A binder for this site has to cover exposed hydrophobic side chains while accommodating the charged residues around them and the polar backbone of a neighbouring loop. The site belongs to bacterial ribosomal RNA large subunit methyltransferase H. All structures and outcomes here are computed, and none has been confirmed by experiment.

Target sequence: MRMQLLMIGKTRRPEMRAIIDDYVNRIRRSCAIEILEVRDAEAALKKLEANRAATAILLDADGRSFDSNAFAKWLGELRDRGTRQVIFICGNADGFPESLRERVSQRISLSAMTLSHELVRAVLAEQIYRAFAILSGSPYPK

Starting minibinder, 94 residues: MSELEKEVLEHFENIIEALEKAAKESKSAKELLKTAKEFEKEVKKQEEIDLEALENAMKLLAFIAELAIELGEDELETAYFYVEILIKYLKENQ

The binder's second helix lies along the target loop containing M113 and T114, while its third rests against the target helices bearing I19, Y23 and V123. Each variant is made from the running best, initially this starting design.

According to the structural model, A57→G greatly decreases binding. In helix 3, A57 rests against target M113, and with glycine the binder cannot be placed reliably. Losing the methyl group probably costs both packing and helix stability, so alanine stays.

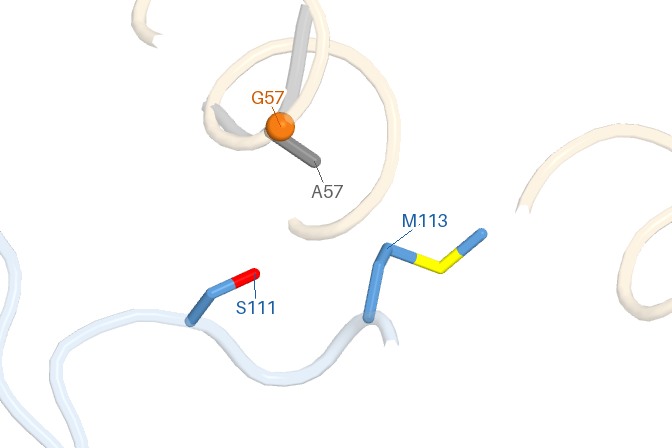
A57→G overlaid on the earlier pose near target S111 and M113, with the old side chain gray, the new orange and target residues blue. Here and below, any dashes link polar atoms that lie close in one sampled model; some don't hold up in repeat predictions, and the text doesn't count them.

Compared with the running best, the binder carrying Q46→M shows a predicted gain in affinity. The loop glutamine only grazes target M113, whereas methionine packs against it, plausibly because a flexible nonpolar chain suits that neighbour better than an amide does. This variant becomes the running best.

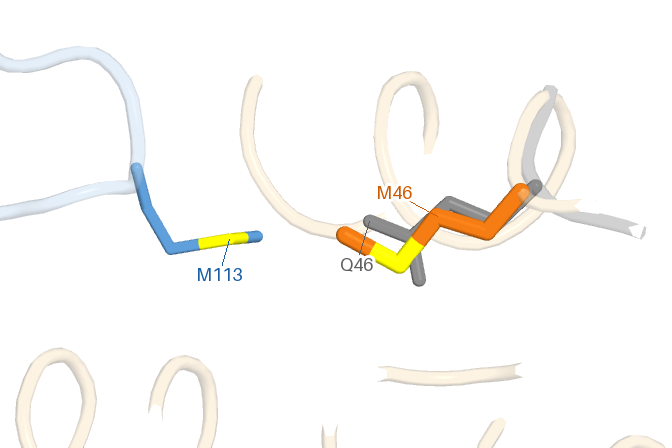
Q46→M beside target M113.

In short, the prediction for E38→K + E70→D + E73→D is far worse. Beforehand, E38 contacts target T114, E70 forms a salt bridge with target R26, and loop residue E73 skims target E15. No dependable pose remains. Aspartate may be too short for the bridge, but the edits cannot be judged separately.

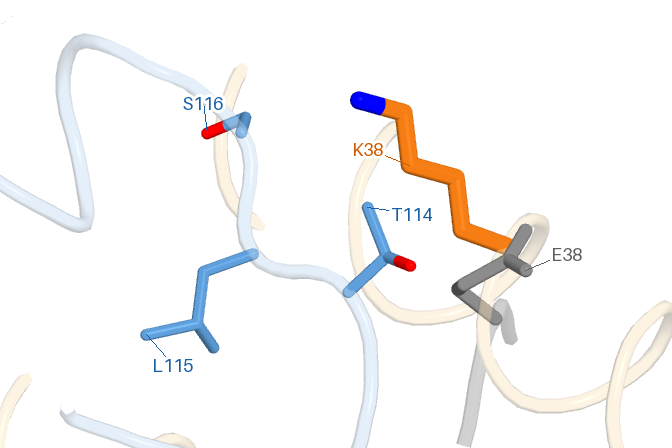
E38→K near target T114, L115 and S116.

The model has T35→V + F39→Y + L67→I sharply decreasing binding. The original residues cover hydrophobic parts of the target: T35 meets its L119, F39 its M113 and L115, and L67 its I19 and Y23. The variant gives no trustworthy complex, leaving the cause open.

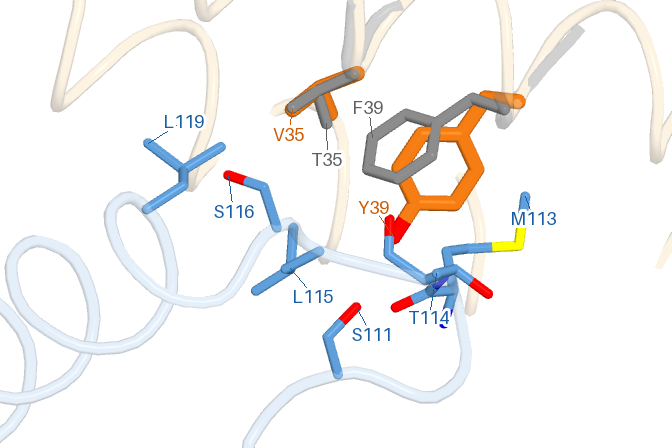
F39→Y + T35→V overlaid on the earlier pose near target M113, L115 and L119.

Against the running best, E31→M + E52→R + I64→F shows a large loss of predicted affinity. Its placement is uncertain. Methionine cannot keep E31's salt bridge to target R13, and phenylalanine may crowd the space I64 fills among target I19, L119, A122 and V123. E52 has no stable contact to lose.

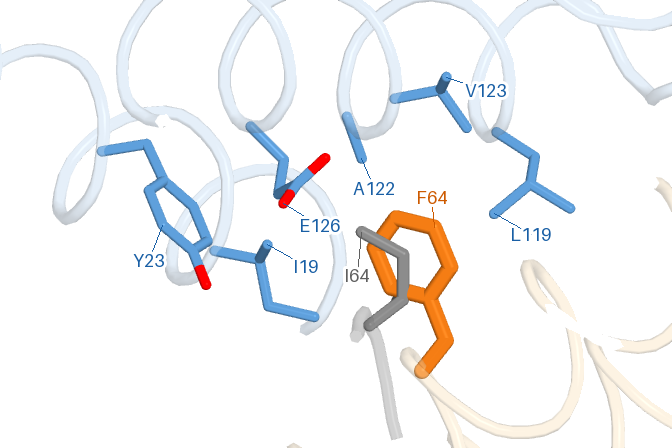
I64→F among target I19, L119, A122 and V123.

The computed verdict on F39→M + F63→E + L71→V is far worse. No convincing pose emerges. The edits remove an aromatic ring from target M113, put an acid where F63 meets target E126, and shorten a side chain touching target I19; any of these could hurt.

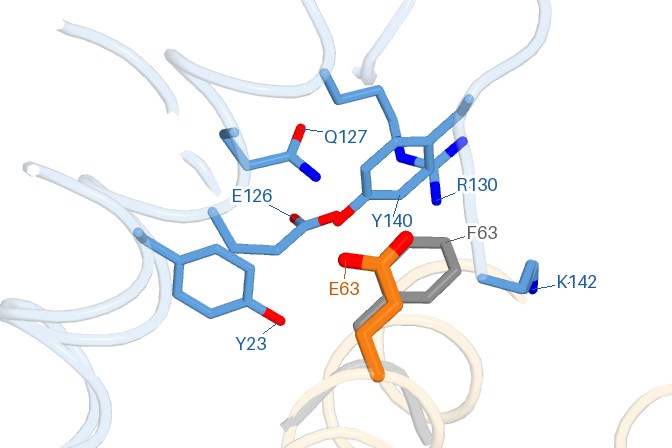
F63→E overlaid on the earlier pose near target Y23, E126 and R130.

As modelled, K27→D + E38→N + F39→V greatly weakens binding. These helix 2 edits leave the complex unresolved. Aspartate may repel target E15, which K27 contacts, and valine may be too small to span target M113 and L115.

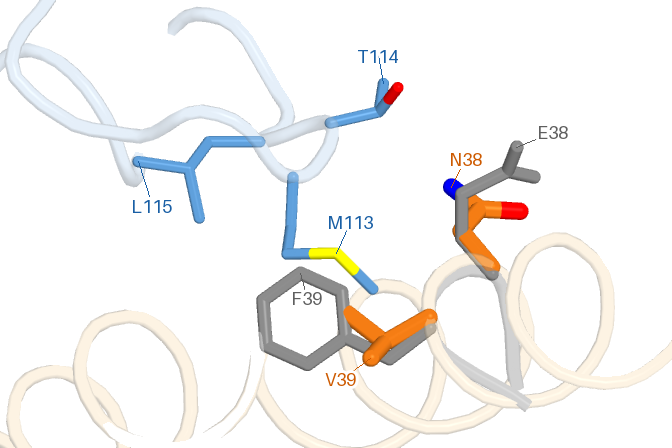
F39→V + E38→N overlaid on the earlier pose near target M113, T114 and L115.

Relative to the running best, S28→I + F39→W + L60→V shows a steep drop in predicted affinity. I28 meets target E15, and W39 adds a hydrogen bond to the backbone of target T114. However, V60 keeps target V123 while losing Q127, and binder F63 loses its contact with target R130 and its backbone hydrogen bond to target Y23. Losses along helix 3 may outweigh the additions.

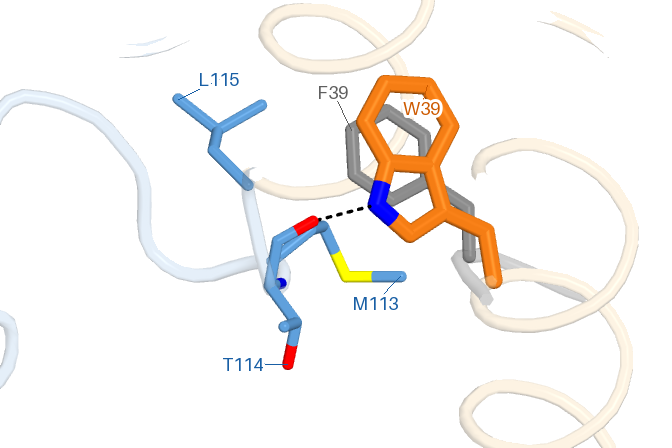
F39→W beside target M113, T114 and L115.

Summed up, E31→R + A53→S + L60→S is predicted to be far worse. The model finds no reliable arrangement. Arginine would face target R13 with a like charge, and serine would give up leucine's packing against target V123 and Q127. A53 has only marginal contact beforehand.

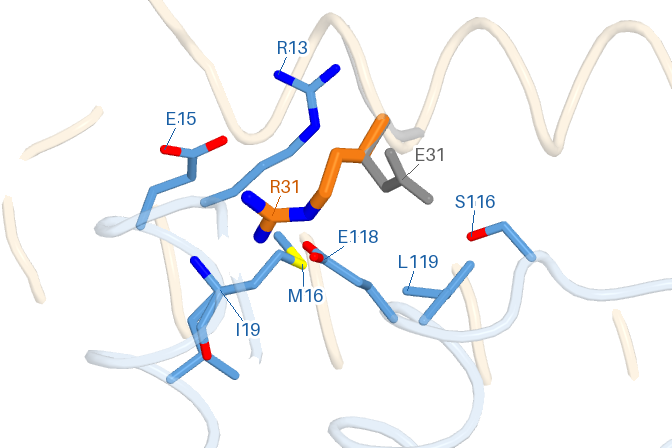
E31→R overlaid on the earlier pose near target R13, M16 and S116.

According to the model, E38→K + F39→W + L67→E increases binding. K38 still touches target T114, and W39 covers target M113 and L115 while hydrogen bonding to the T114 backbone, which phenylalanine's ring cannot do. E67 retains contact with target I19 and Y23 and gains a salt bridge to R26, though it sits near the target's acidic D22. The new polar bonds may explain the gain, and all three edits are carried forward.

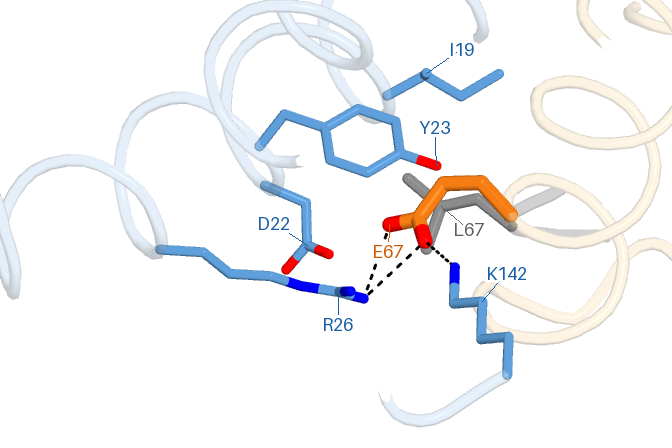
L67→E near target I19, D22, Y23 and R26.

Beside this new running best, K38→H + F63→R + E67→I shows a large loss of computed affinity. The binder shifts: H38 lets go of target T114, R63 leaves target E126 and R130 to brush Y23, and I67 holds only target I19, without the salt bridge.

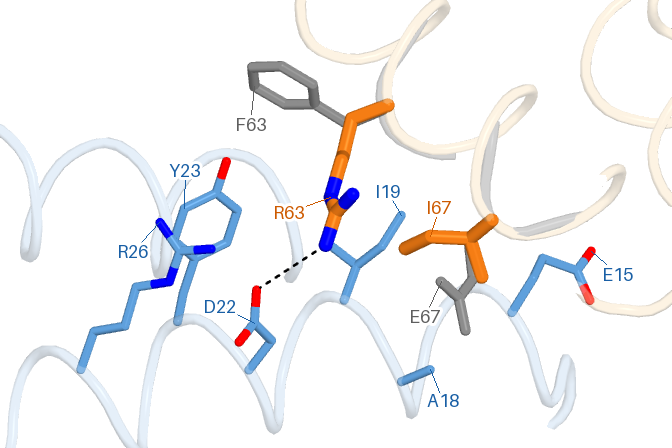
F63→R + E67→I near target I19, D22 and Y23, with the old binder overlaid on the new pose.

In a word, the prediction for E67→I alone is worse. Isoleucine lies against target I19, D22 and Y23, and binder F63 regains its backbone hydrogen bond, but the bridge to target R26 disappears. Either that loss or the branched side chain's bulk could be responsible.

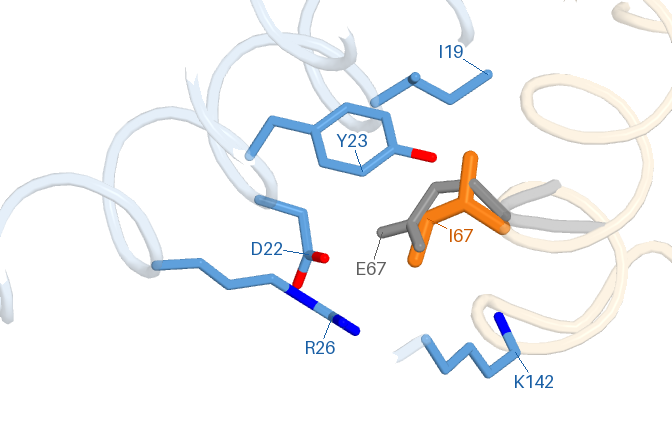
E67→I near target I19, D22, Y23 and R26.

The model indicates that S28→A + F63→A + E67→G strengthens binding. A28 settles against target E15, and A63 keeps target E126 while its backbone hydrogen bonds to target Y23. G67 hardly reaches the target, yet binder L60 gains target S111. Smaller side chains may let the helix seat better, offsetting the lost salt bridge. Together these edits make the new running best.

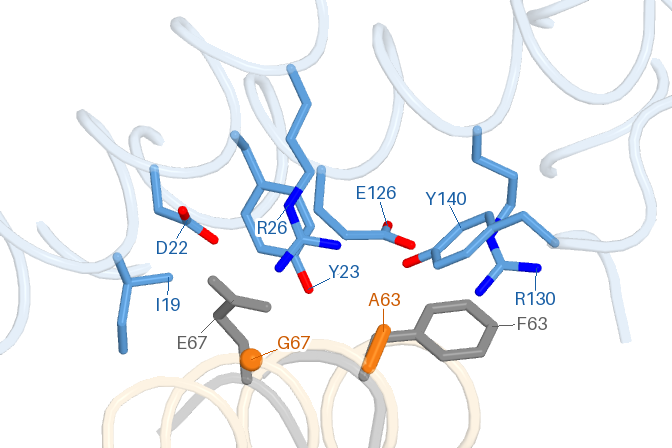
F63→A + E67→G near target Y23, R26, E126 and R130.

Compared with that design, E31→Y + A63→K + G67→D loses predicted affinity. Y31 adds hydrogen bonds to the backbone of target E118 and L119 but forfeits the salt bridge to R13. K63 reaches target Y140 and loses its backbone bond to target Y23, which now bonds to binder D67. New contacts need not repay those they replace.

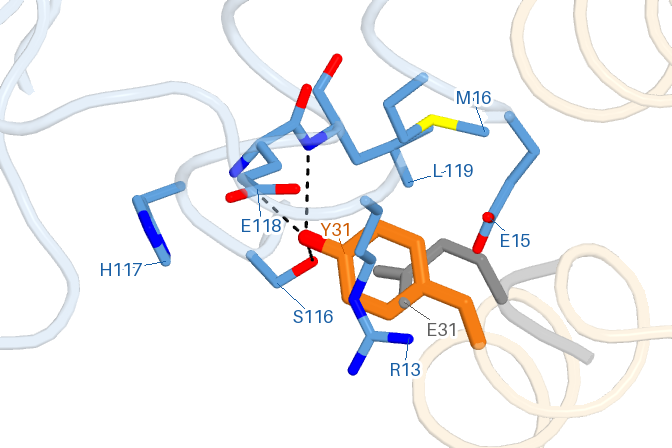
E31→Y near target R13, S116, E118 and L119.

Put briefly, K27→E + A53→R + I64→Q is far worse in the model. No credible pose survives. Glutamine would bring an amide against nonpolar target L119, A122 and V123, although an acid near target E15 or a bulky arginine near target M113 could also contribute.

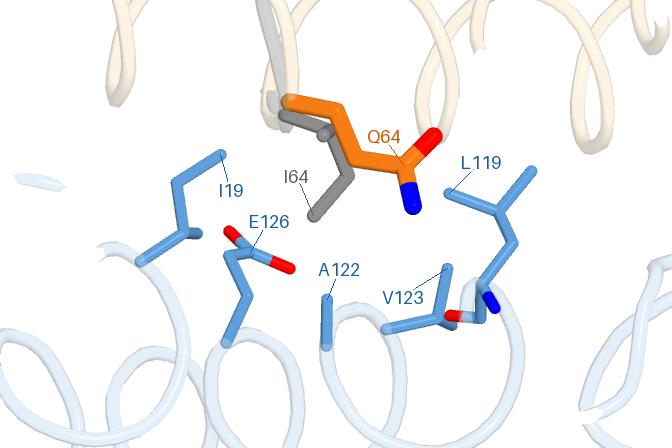
I64→Q overlaid on the earlier pose near target L119, A122 and V123.

By the model's account, E10→K + E31→K + L60→N greatly reduces binding. The binder's position becomes uncertain. E10, in helix 1, has no lasting target contact, so suspicion falls on the reversed charge facing target R13 and the polar asparagine facing target V123.

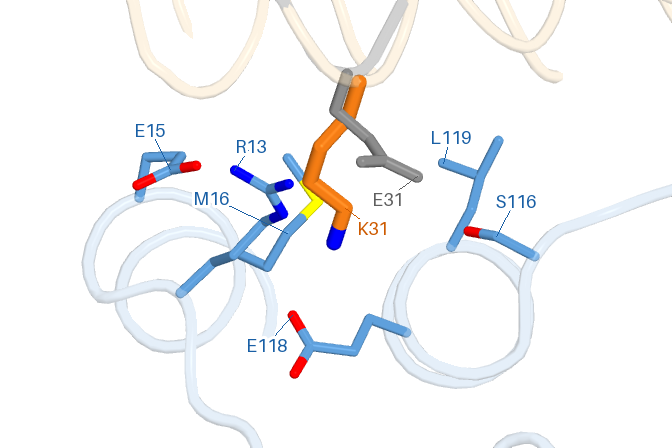
E31→K overlaid on the earlier pose near target R13, M16 and S116.

In comparison to the running best, L32→F shows essentially no change in predicted affinity. Both side chains merely graze target L119 from helix 2. Binder I64 and A68 pick up contacts with target I19 to no evident benefit, and leucine is retained.

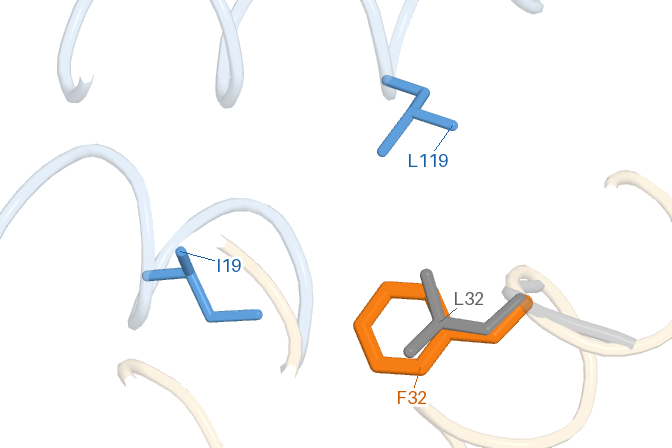
L32→F near target I19 and L119.

The modelled verdict on L54→F + L71→E + E84→Q is far worse. The binder adopts a different pose, with Q84 of helix 4 against target L115 and both F54 and E71 disengaged. L71 normally covers target A18, I19 and D22, a nonpolar and acidic patch that probably disfavors glutamate.

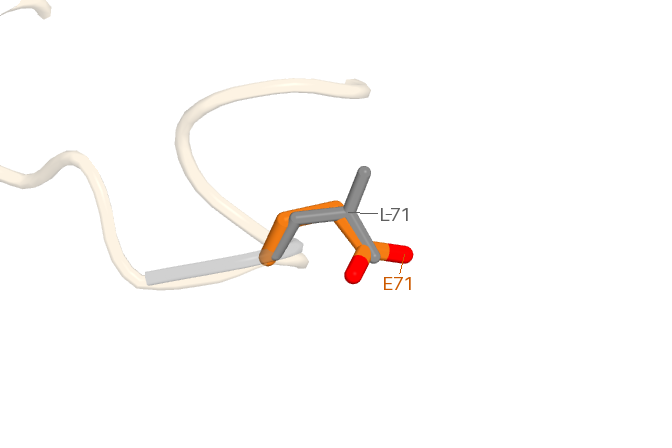
L71→E with the old binder overlaid on the new pose and no target residue close enough to draw.

According to the structural model, A28→E + T35→I + W39→F greatly decreases binding. There is no reliable complex to inspect. Glutamate may repel target E15, isoleucine may crowd target L119, and phenylalanine cannot supply tryptophan's hydrogen bond.

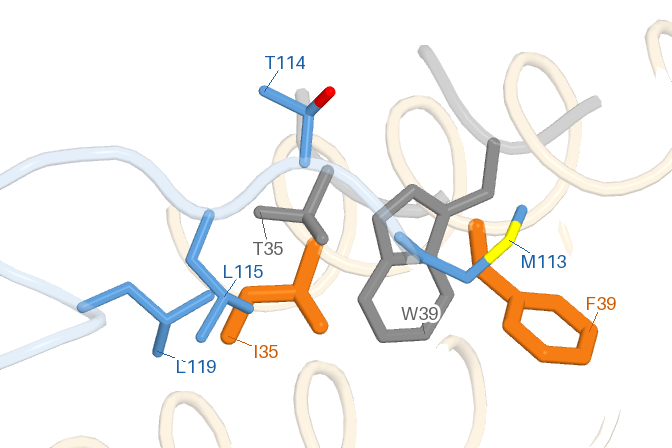
W39→F + T35→I overlaid on the earlier pose near target M113, T114, L115 and L119.

The best design overall carries S28→A + E38→K + F39→W + Q46→M + F63→A + L67→G and is predicted to bind far better than the start, with a confidently modelled interface.

Final sequence: MSELEKEVLEHFENIIEALEKAAKESKAAKELLKTAKKWEKEVKKMEEIDLEALENAMKLLAAIAEGAIELGEDELETAYFYVEILIKYLKENQ

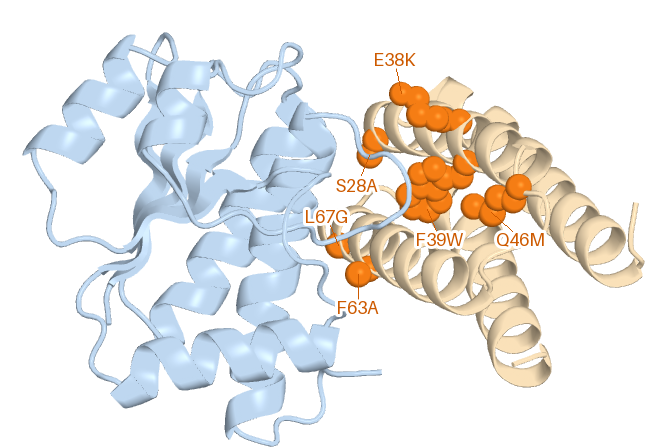
The final complex, with the target pale blue, the binder pale orange and side chains that differ from the start as orange spheres.

The predictions favor a binder that surrounds target M113 with nonpolar groups. Single edits support methionine at binder position 46 and alanine over glycine at 57. Tryptophan at 39 appears to suit the same target loop, joining binder E42 in hydrogen bonding to its backbone. Against the target's helices, the favored residues are aliphatic L60, I64 and L71, with T35 alongside, while binder E31 and E70 pair with target R13 and R26. Those preferences rest on combined edits and are less certain.

Binder positions 28, 63 and 67 can be small, and 67 does better with glutamate than with isoleucine. The predictions argue against shrinking L60, putting polar groups at 60, 64 or 71, enlarging I64 to an aromatic ring, or presenting a like charge to target R13 or E15.